# Mutating a minibinder against a DMP19 family protein

A tryptophan on a target helix offered its broad indole ring to the binder, at a site that also held several glutamates and tyrosines. The target was a DMP19 family protein from Bacillaceae, and the binder was an 89-residue minibinder. All structures and binding effects were computed rather than measured, and may be mistaken.

Target sequence: MKPQMKKSDLQDSNEIWNAVITVMTEYEYPSDSIVGNDTYLLYQYYSELESGGHESLFTWFSETIDMMGILQYSGKITALLEKIGAVEYAAIEKKYMIALWEKYNALENGEIEENAFYSILEKVDGEYYQLDGKLDHFLQNHFVEVHQQLIDIIE

Starting binder sequence: SYPQRLMDEYHRLVSLYKKAVLINAPEARVNALAEEIEAQRELVKEALDAADPDDPEIQHMKRVLKRKARFFGEARQKYLREMEAKRRQ

Co-folded model of the target and the binder:
Amino acid sequence: MKPQMKKSDLQDSNEIWNAVITVMTEYEYPSDSIVGNDTYLLYQYYSELESGGHESLFTWFSETIDMMGILQYSGKITALLEKIGAVEYAAIEKKYMIALWEKYNALENGEIEENAFYSILEKVDGEYYQLDGKLDHFLQNHFVEVHQQLIDIIE
Amino acid sequence: SYPQRLMDEYHRLVSLYKKAVLINAPEARVNALAEEIEAQRELVKEALDAADPDDPEIQHMKRVLKRKARFFGEARQKYLREMEAKRRQ
Repeated sequence: MKPQMKKSDLQDSNEIWNAVITVMTEYEYPSDSIVGNDTYLLYQYYSELESGGHESLFTWFSETIDMMGILQYSGKITALLEKIGAVEYAAIEKKYMIALWEKYNALENGEIEENAFYSILEKVDGEYYQLDGKLDHFLQNHFVEVHQQLIDIIE
Repeated sequence: SYPQRLMDEYHRLVSLYKKAVLINAPEARVNALAEEIEAQRELVKEALDAADPDDPEIQHMKRVLKRKARFFGEARQKYLREMEAKRRQ
């Protein structure tokens, strides 16, 4: 379950960042590991927001959001962001994620025009990007705190 | 289904690409993944084009693939601009 890595490859926060991302990229979500599941959700959120904003998150993560339900997903990601100290990011998602998801699906179903979705999407993604990458620091600290629970560290 | 399995592989490759970018993997590795992703996109498109065009699930997958490919393309262009900027310094 936990991949093995040498302690010599986990000497600083940058090496730990790379190691945790490698583990999370091949992570089988969900598992019986609470920390693993939580870290996976944070990583996927971060990866999608940095690459393509909320639309990318919805596009690439829609199956998981559908299975979990938008109320449970938005509540979980908001709580996780608060837990790692990313309170400004949590506030964005608490305020907008459910409405954005509903408009995303309404657009997919032909119930609204593109402008109705993309105008609010651009606003919300703008609020995310105005925080200027602060999420990196919170996620880095989280990875450092939990990597020993995610990686079997060997000599 | 066959189209869904090809779509899952496309998703896996894009996940590897996103990881490679985030961990600053060598540019050659990132570029090789991008080539594999484009090849896989073609396989998915071919499988979807061969399926029943009136099946709502196939129509949905076609829309999803188009959207995912657009987002990958945007991520790809961002990466290429960043690498070009680094070479100029």

On binder helix 1, Tyr10, His11 and Val14 lay against that tryptophan, Trp60, while Leu22 rested on target Tyr43 and Tyr46. Binder helix 3 faced target Glu55 and Glu108 with basic side chains. Each candidate was compared with the parent sequence, meaning the best design up to that point.

## Arginine 67 to histidine

Predicted affinity decreased with arginine 67 to histidine. Binder Arg67, on helix 3, had formed salt bridges with target Glu55 and Glu108, touched Thr59 and Tyr104, and hydrogen-bonded to the latter. The shorter, mostly neutral histidine met target Tyr118 instead. The binder shifted, gaining other contacts but losing those of its Tyr10 and Val14 with target Trp60, along with its Lys18 salt bridge.

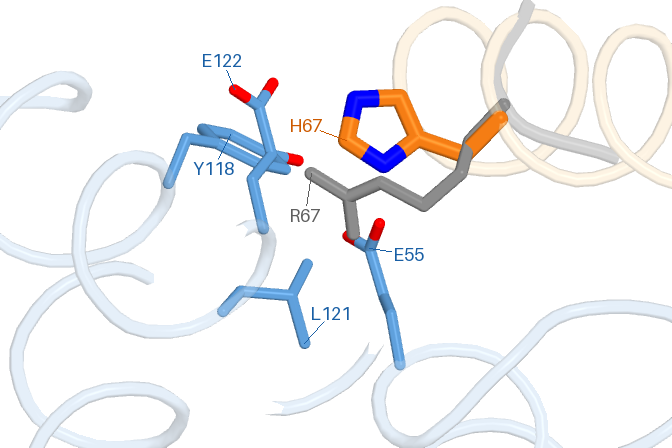
Arginine 67 to histidine, with the old binder laid onto the new pose, showing the old side chain in gray, the new in orange, and target Glu55, Tyr118, Leu121 and Glu122 in blue. In every panel, a dashed line is a polar contact in that particular model; the discussion ignores those that don't recur across predictions.

## Lysine 18 to serine

Changing lysine 18 to serine was expected to hurt. This helix 1 lysine had paired with target Glu48, and without it the binder could not be placed reliably. Serine probably lacked the reach and charge to substitute.

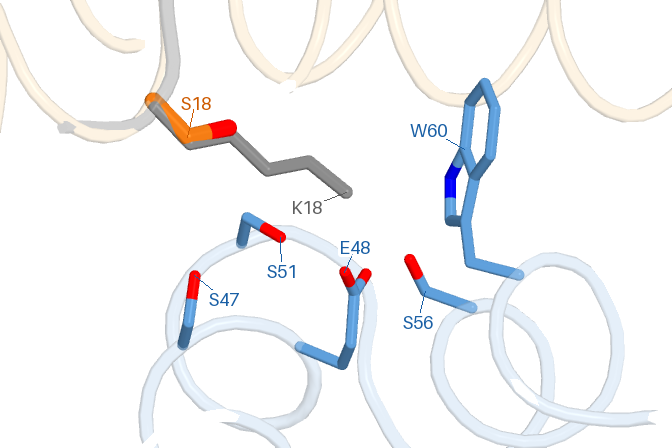
Lysine 18 to serine, with target Ser47, Glu48, Ser51 and Trp60.

## Isoleucine 23 to alanine

Isoleucine 23 to alanine was predicted to be very harmful. Binder Ile23, on helix 1, had nestled against target Asn18 and Ile21, whereas the mutant's position was uncertain. A methyl group may have offered too little nonpolar surface.

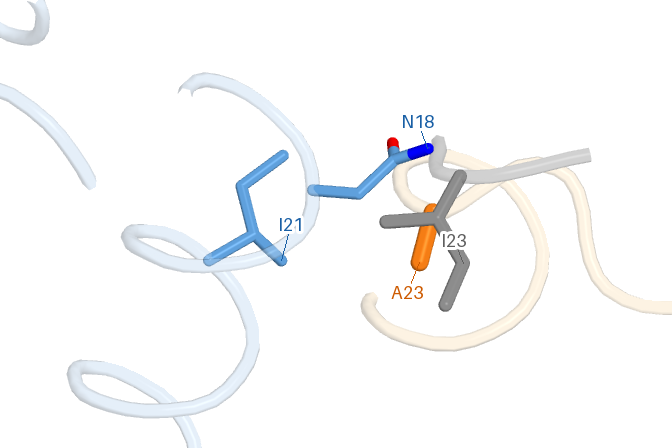
Isoleucine 23 to alanine, beside target Asn18 and Ile21.

## Lysine 19 to isoleucine

With lysine 19 to isoleucine, predicted affinity decreased. The helix 1 lysine had lain along target Ile21 and Thr25, and its replacement gave no dependable complex. Although hydrophobic, branched isoleucine may have fitted less easily than flexible lysine.

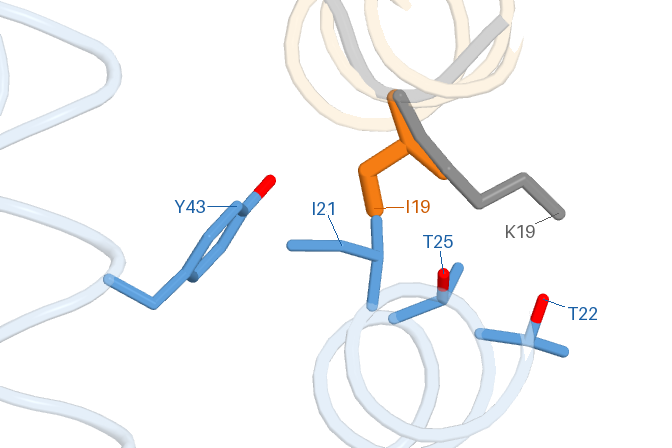
Lysine 19 to isoleucine, with target Ile21, Thr22, Thr25 and Tyr43.

## Arginine 63 to asparagine and arginine 67 to valine

Together, arginine 63 to asparagine and arginine 67 to valine were expected to hurt badly. These helix 3 arginines had formed salt bridges with target Glu108, and no clear binding mode remained. Lost positive charge was a plausible cause, though the mutations' shares could not be separated.

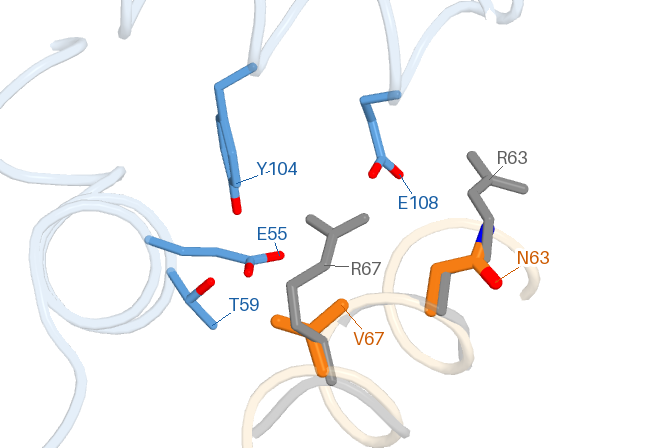
Arginine 63 to asparagine and arginine 67 to valine, laid onto the parent's pose, with target Glu55, Thr59, Tyr104 and Glu108.

## Histidine 11 to phenylalanine and isoleucine 23 to tyrosine

Combining histidine 11 to phenylalanine with isoleucine 23 to tyrosine sharply decreased predicted affinity. Binder His11 had touched target Trp60, and binder Ile23 had met target Asn18 and Ile21. Tyrosine might have been too bulky, but without a trustworthy pose neither mutation could be singled out.

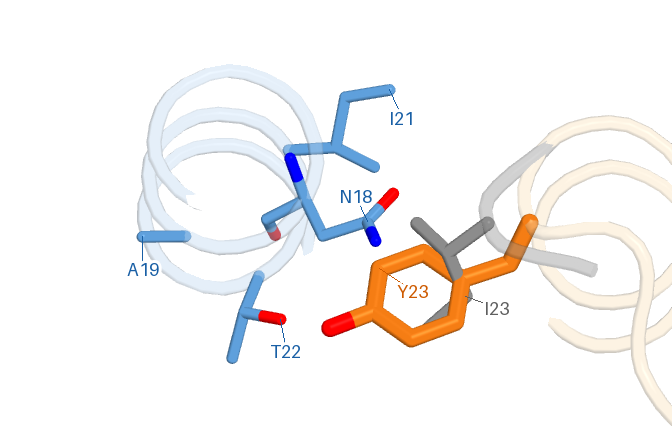
Isoleucine 23 to tyrosine, with target Asn18, Ala19, Ile21 and Thr22.

## Leucine 16 to serine and arginine 67 to leucine

The candidate carrying leucine 16 to serine and arginine 67 to leucine had decreased predicted affinity. Its placement was uncertain. Binder Leu16, on helix 1, had only grazed target Thr25, while a leucine at position 67 could not reproduce arginine's salt bridges.

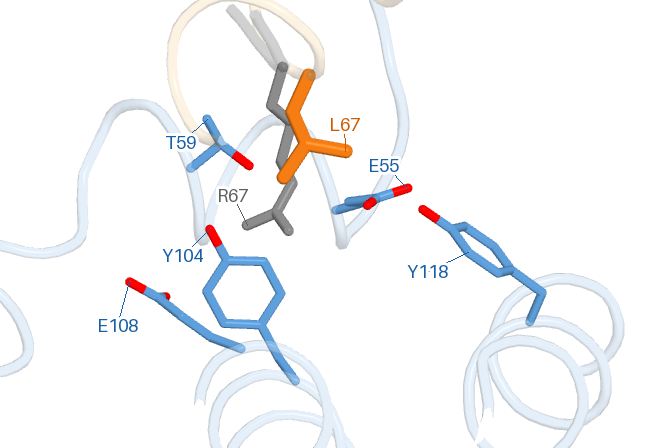
Arginine 67 to leucine, with target Glu55, Thr59, Tyr104 and Glu108.

## Serine 15 to arginine and isoleucine 23 to valine

Serine 15 to arginine with isoleucine 23 to valine was predicted to be harmless but no improvement, so the parent sequence stayed. Where binder Ser15 on helix 1 had skimmed target Thr25, arginine leaned on it and hydrogen-bonded to its backbone. Valine, branched like isoleucine, still met target Asn18 and Ile21. The mutations may each have been neutral, or may have offset one another.

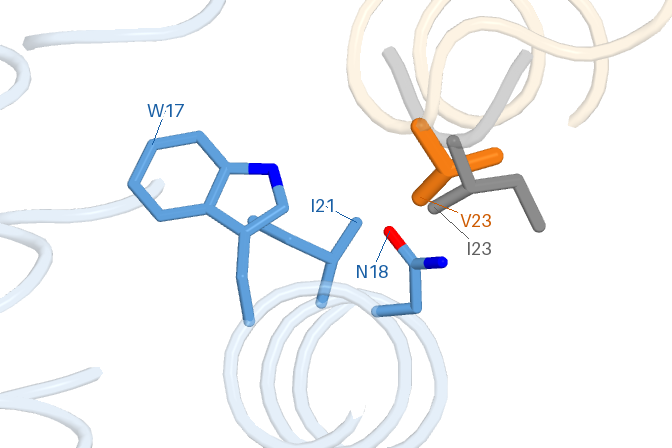
Isoleucine 23 to valine, with target Trp17, Asn18 and Ile21.

## Histidine 11 to arginine and arginine 67 to histidine

Histidine 11 to arginine plus arginine 67 to histidine was expected to hurt severely. No convincing complex emerged. The pair fared worse than the position 67 mutation alone, suggesting that arginine poorly replaced binder His11 against target Trp60.

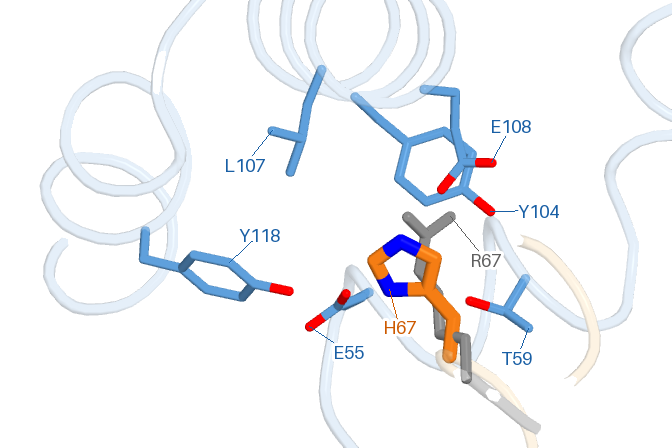
Arginine 67 to histidine, with target Glu55, Thr59, Tyr104 and Glu108.

## Lysine 19 to alanine

With lysine 19 to alanine, predicted affinity increased greatly. Lysine had pressed against target Ile21 and Thr25, whereas alanine only brushed them and Tyr43. Meanwhile, binder Leu16 settled onto target Thr25, and binder Phe71 reached target Gly52. A small side chain probably let the helices seat more closely, consistent with isoleucine's poor showing here. This candidate became the parent sequence.

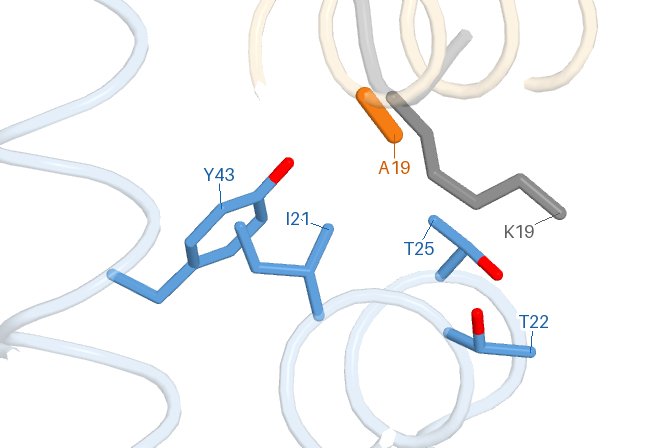
Lysine 19 to alanine, with target Ile21, Thr22, Thr25 and Tyr43.

## Lysine 18 to glutamate and isoleucine 23 to leucine

Pairing lysine 18 to glutamate with isoleucine 23 to leucine was predicted to be very harmful. Binder Glu18 hydrogen-bonded to target Ser47 but put negative charge near target Glu48, the former salt-bridge partner. Leucine kept isoleucine's contacts. Binder Leu16 lost target Thr25, and binder Leu22 lost target Trp17 and Ser47, although helix 3 gained contacts with target Tyr104 and Tyr118. Repulsion was a plausible contributor, but neither mutation was tested alone.

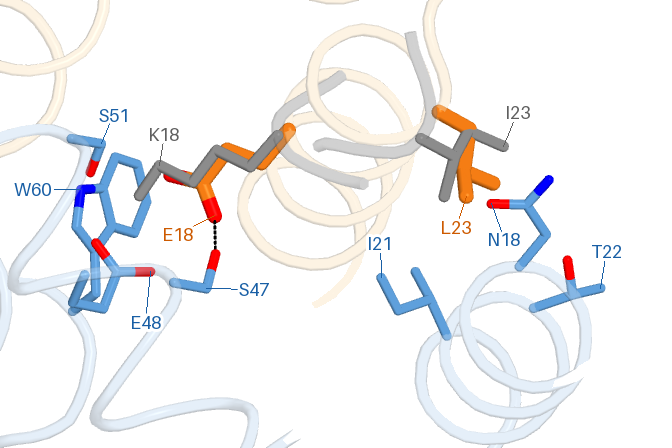
Lysine 18 to glutamate and isoleucine 23 to leucine, with target Asn18, Ile21, Ser47 and Glu48.

## Tyrosine 10 to glutamine

Mutating tyrosine 10 to glutamine was expected to hurt. The tyrosine had rested on target Trp60, but glutamine found no lasting partner, and binder Phe71 left target Gly52. An aromatic ring probably suited the indole better than a polar amide did.

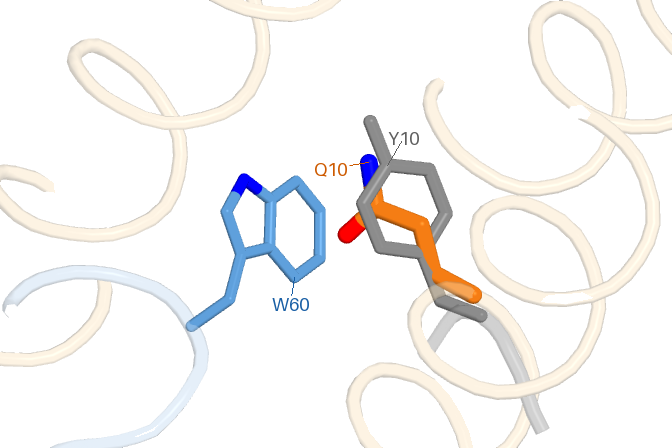
Tyrosine 10 to glutamine, with target Trp60.

## Histidine 11 to tyrosine and valine 14 to glycine

For histidine 11 to tyrosine with valine 14 to glycine, predicted affinity decreased. Tyrosine preserved contact with target Trp60, but glycine scarcely reached the ring that valine had touched. Binder Phe71 again lost target Gly52. Glycine may have reduced packing or loosened the helix, though its effect was not isolated.

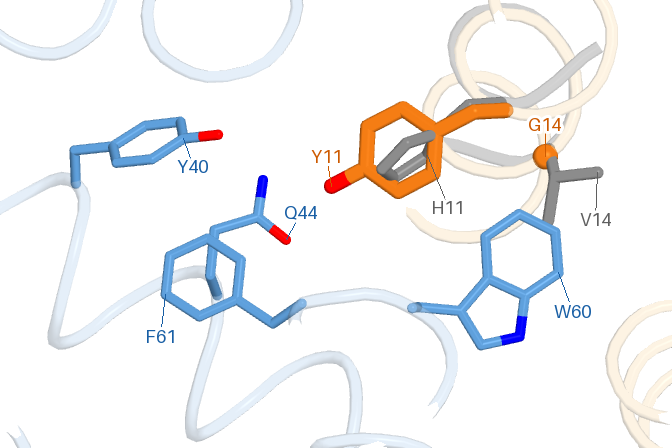
Histidine 11 to tyrosine and valine 14 to glycine, with target Tyr40, Gln44, Trp60 and Phe61.

## Alanine 19 to tryptophan and arginine 67 to glutamate

Alanine 19 to tryptophan with arginine 67 to glutamate was expected to hurt greatly. In the parent sequence, binder Arg67 had touched target Thr59 and paired with Glu108. The candidate had no reliable pose, so repulsion from that glutamate and crowding at binder position 19 remained inferences.

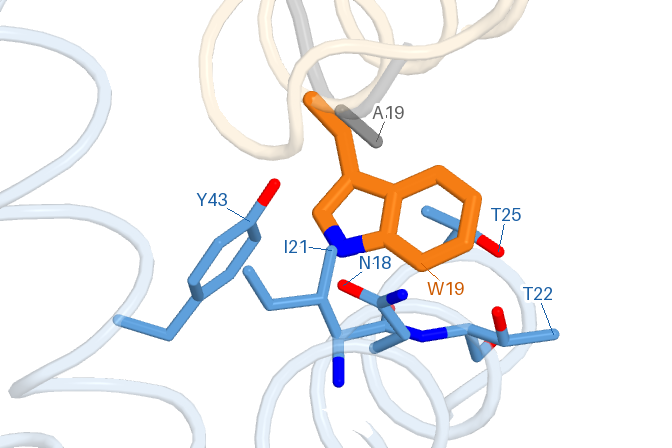
Alanine 19 to tryptophan, laid onto the parent's pose, with target Ile21, Thr22, Thr25 and Tyr43.

## Histidine 11 to isoleucine and alanine 19 to isoleucine

After histidine 11 to isoleucine and alanine 19 to isoleucine, predicted affinity decreased steeply. The binding geometry was unresolved. The mutations removed a ring beside target Trp60 and restored bulk near target Ile21 and Thr25, and either could have contributed.

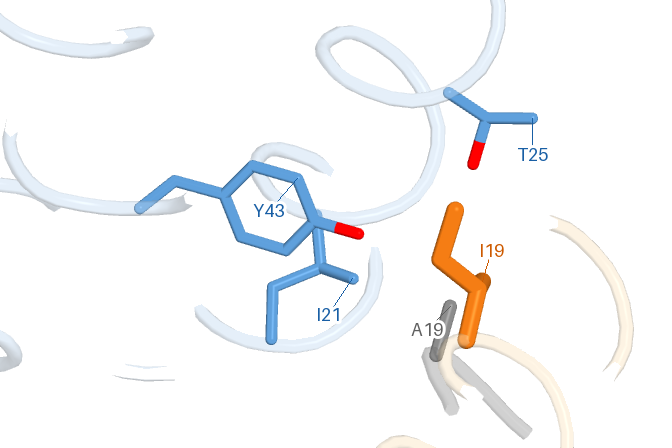
Alanine 19 to isoleucine, with target Ile21, Thr25 and Tyr43.

## Arginine 67 to lysine and phenylalanine 71 to arginine

Arginine 67 to lysine with phenylalanine 71 to arginine was predicted to be helpful. Binder Lys67 gave up target Thr59 but kept the salt bridge to Glu108. Further along helix 3, phenylalanine had covered target Gly52, Glu55, Ser56 and Thr59; arginine lay against Glu55, Thr59 and Trp60 and formed a salt bridge with Glu55. Binder Lys18 also gained contact with target Ser51, although binder Glu74 approached the like-charged target Glu55. Better charge pairing overall may have explained the joint gain. Both mutations were kept.

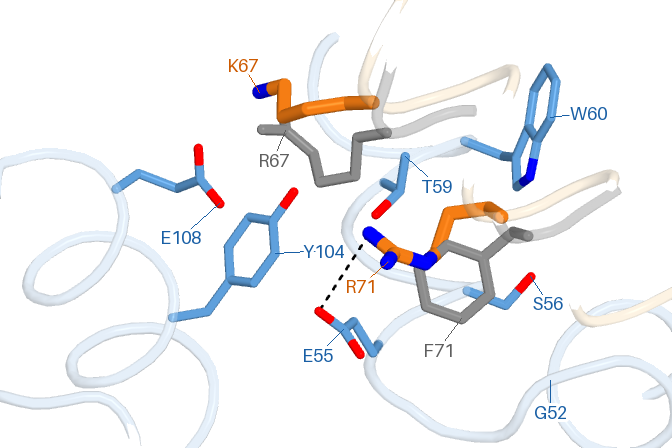
Arginine 67 to lysine and phenylalanine 71 to arginine, with target Glu55, Thr59, Trp60 and Glu108.

## The resulting design

The best design carried lysine 19 to alanine, arginine 67 to lysine and phenylalanine 71 to arginine. Its predicted affinity was far above that of the start, and its interface was modelled with confidence.

Final binder sequence: SYPQRLMDEYHRLVSLYKAAVLINAPEARVNALAEEIEAQRELVKEALDAADPDDPEIQHMKRVLKKKARRFGEARQKYLREMEAKRRQ

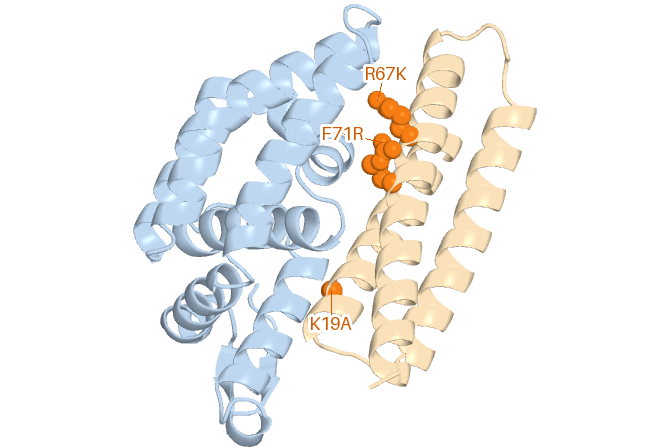
The whole final complex, with the target pale blue, the binder pale orange and side chains that differ from the start as orange spheres.

## What the target wanted from a binder

On binder helix 1, the predictions favored rings at positions 10 and 11 and valine at 14, gathered around target Trp60. They also favored lysine at 18 opposite target Glu48, a small residue at 19, and a branched aliphatic residue at 23 against target Asn18 and Ile21. Binder Leu22, never varied, remained against target Tyr43 and Tyr46. On helix 3, they favored long, positive side chains at 67 and 71, facing target Glu108 and Glu55 respectively.

Single mutations argued against glutamine at binder position 10, isoleucine at 19, alanine at 23, and loss of positive charge at 18 or 67. Less directly, paired mutations argued against acids at 18 or 67, glycine at 14, and large aromatics at 19 or 23.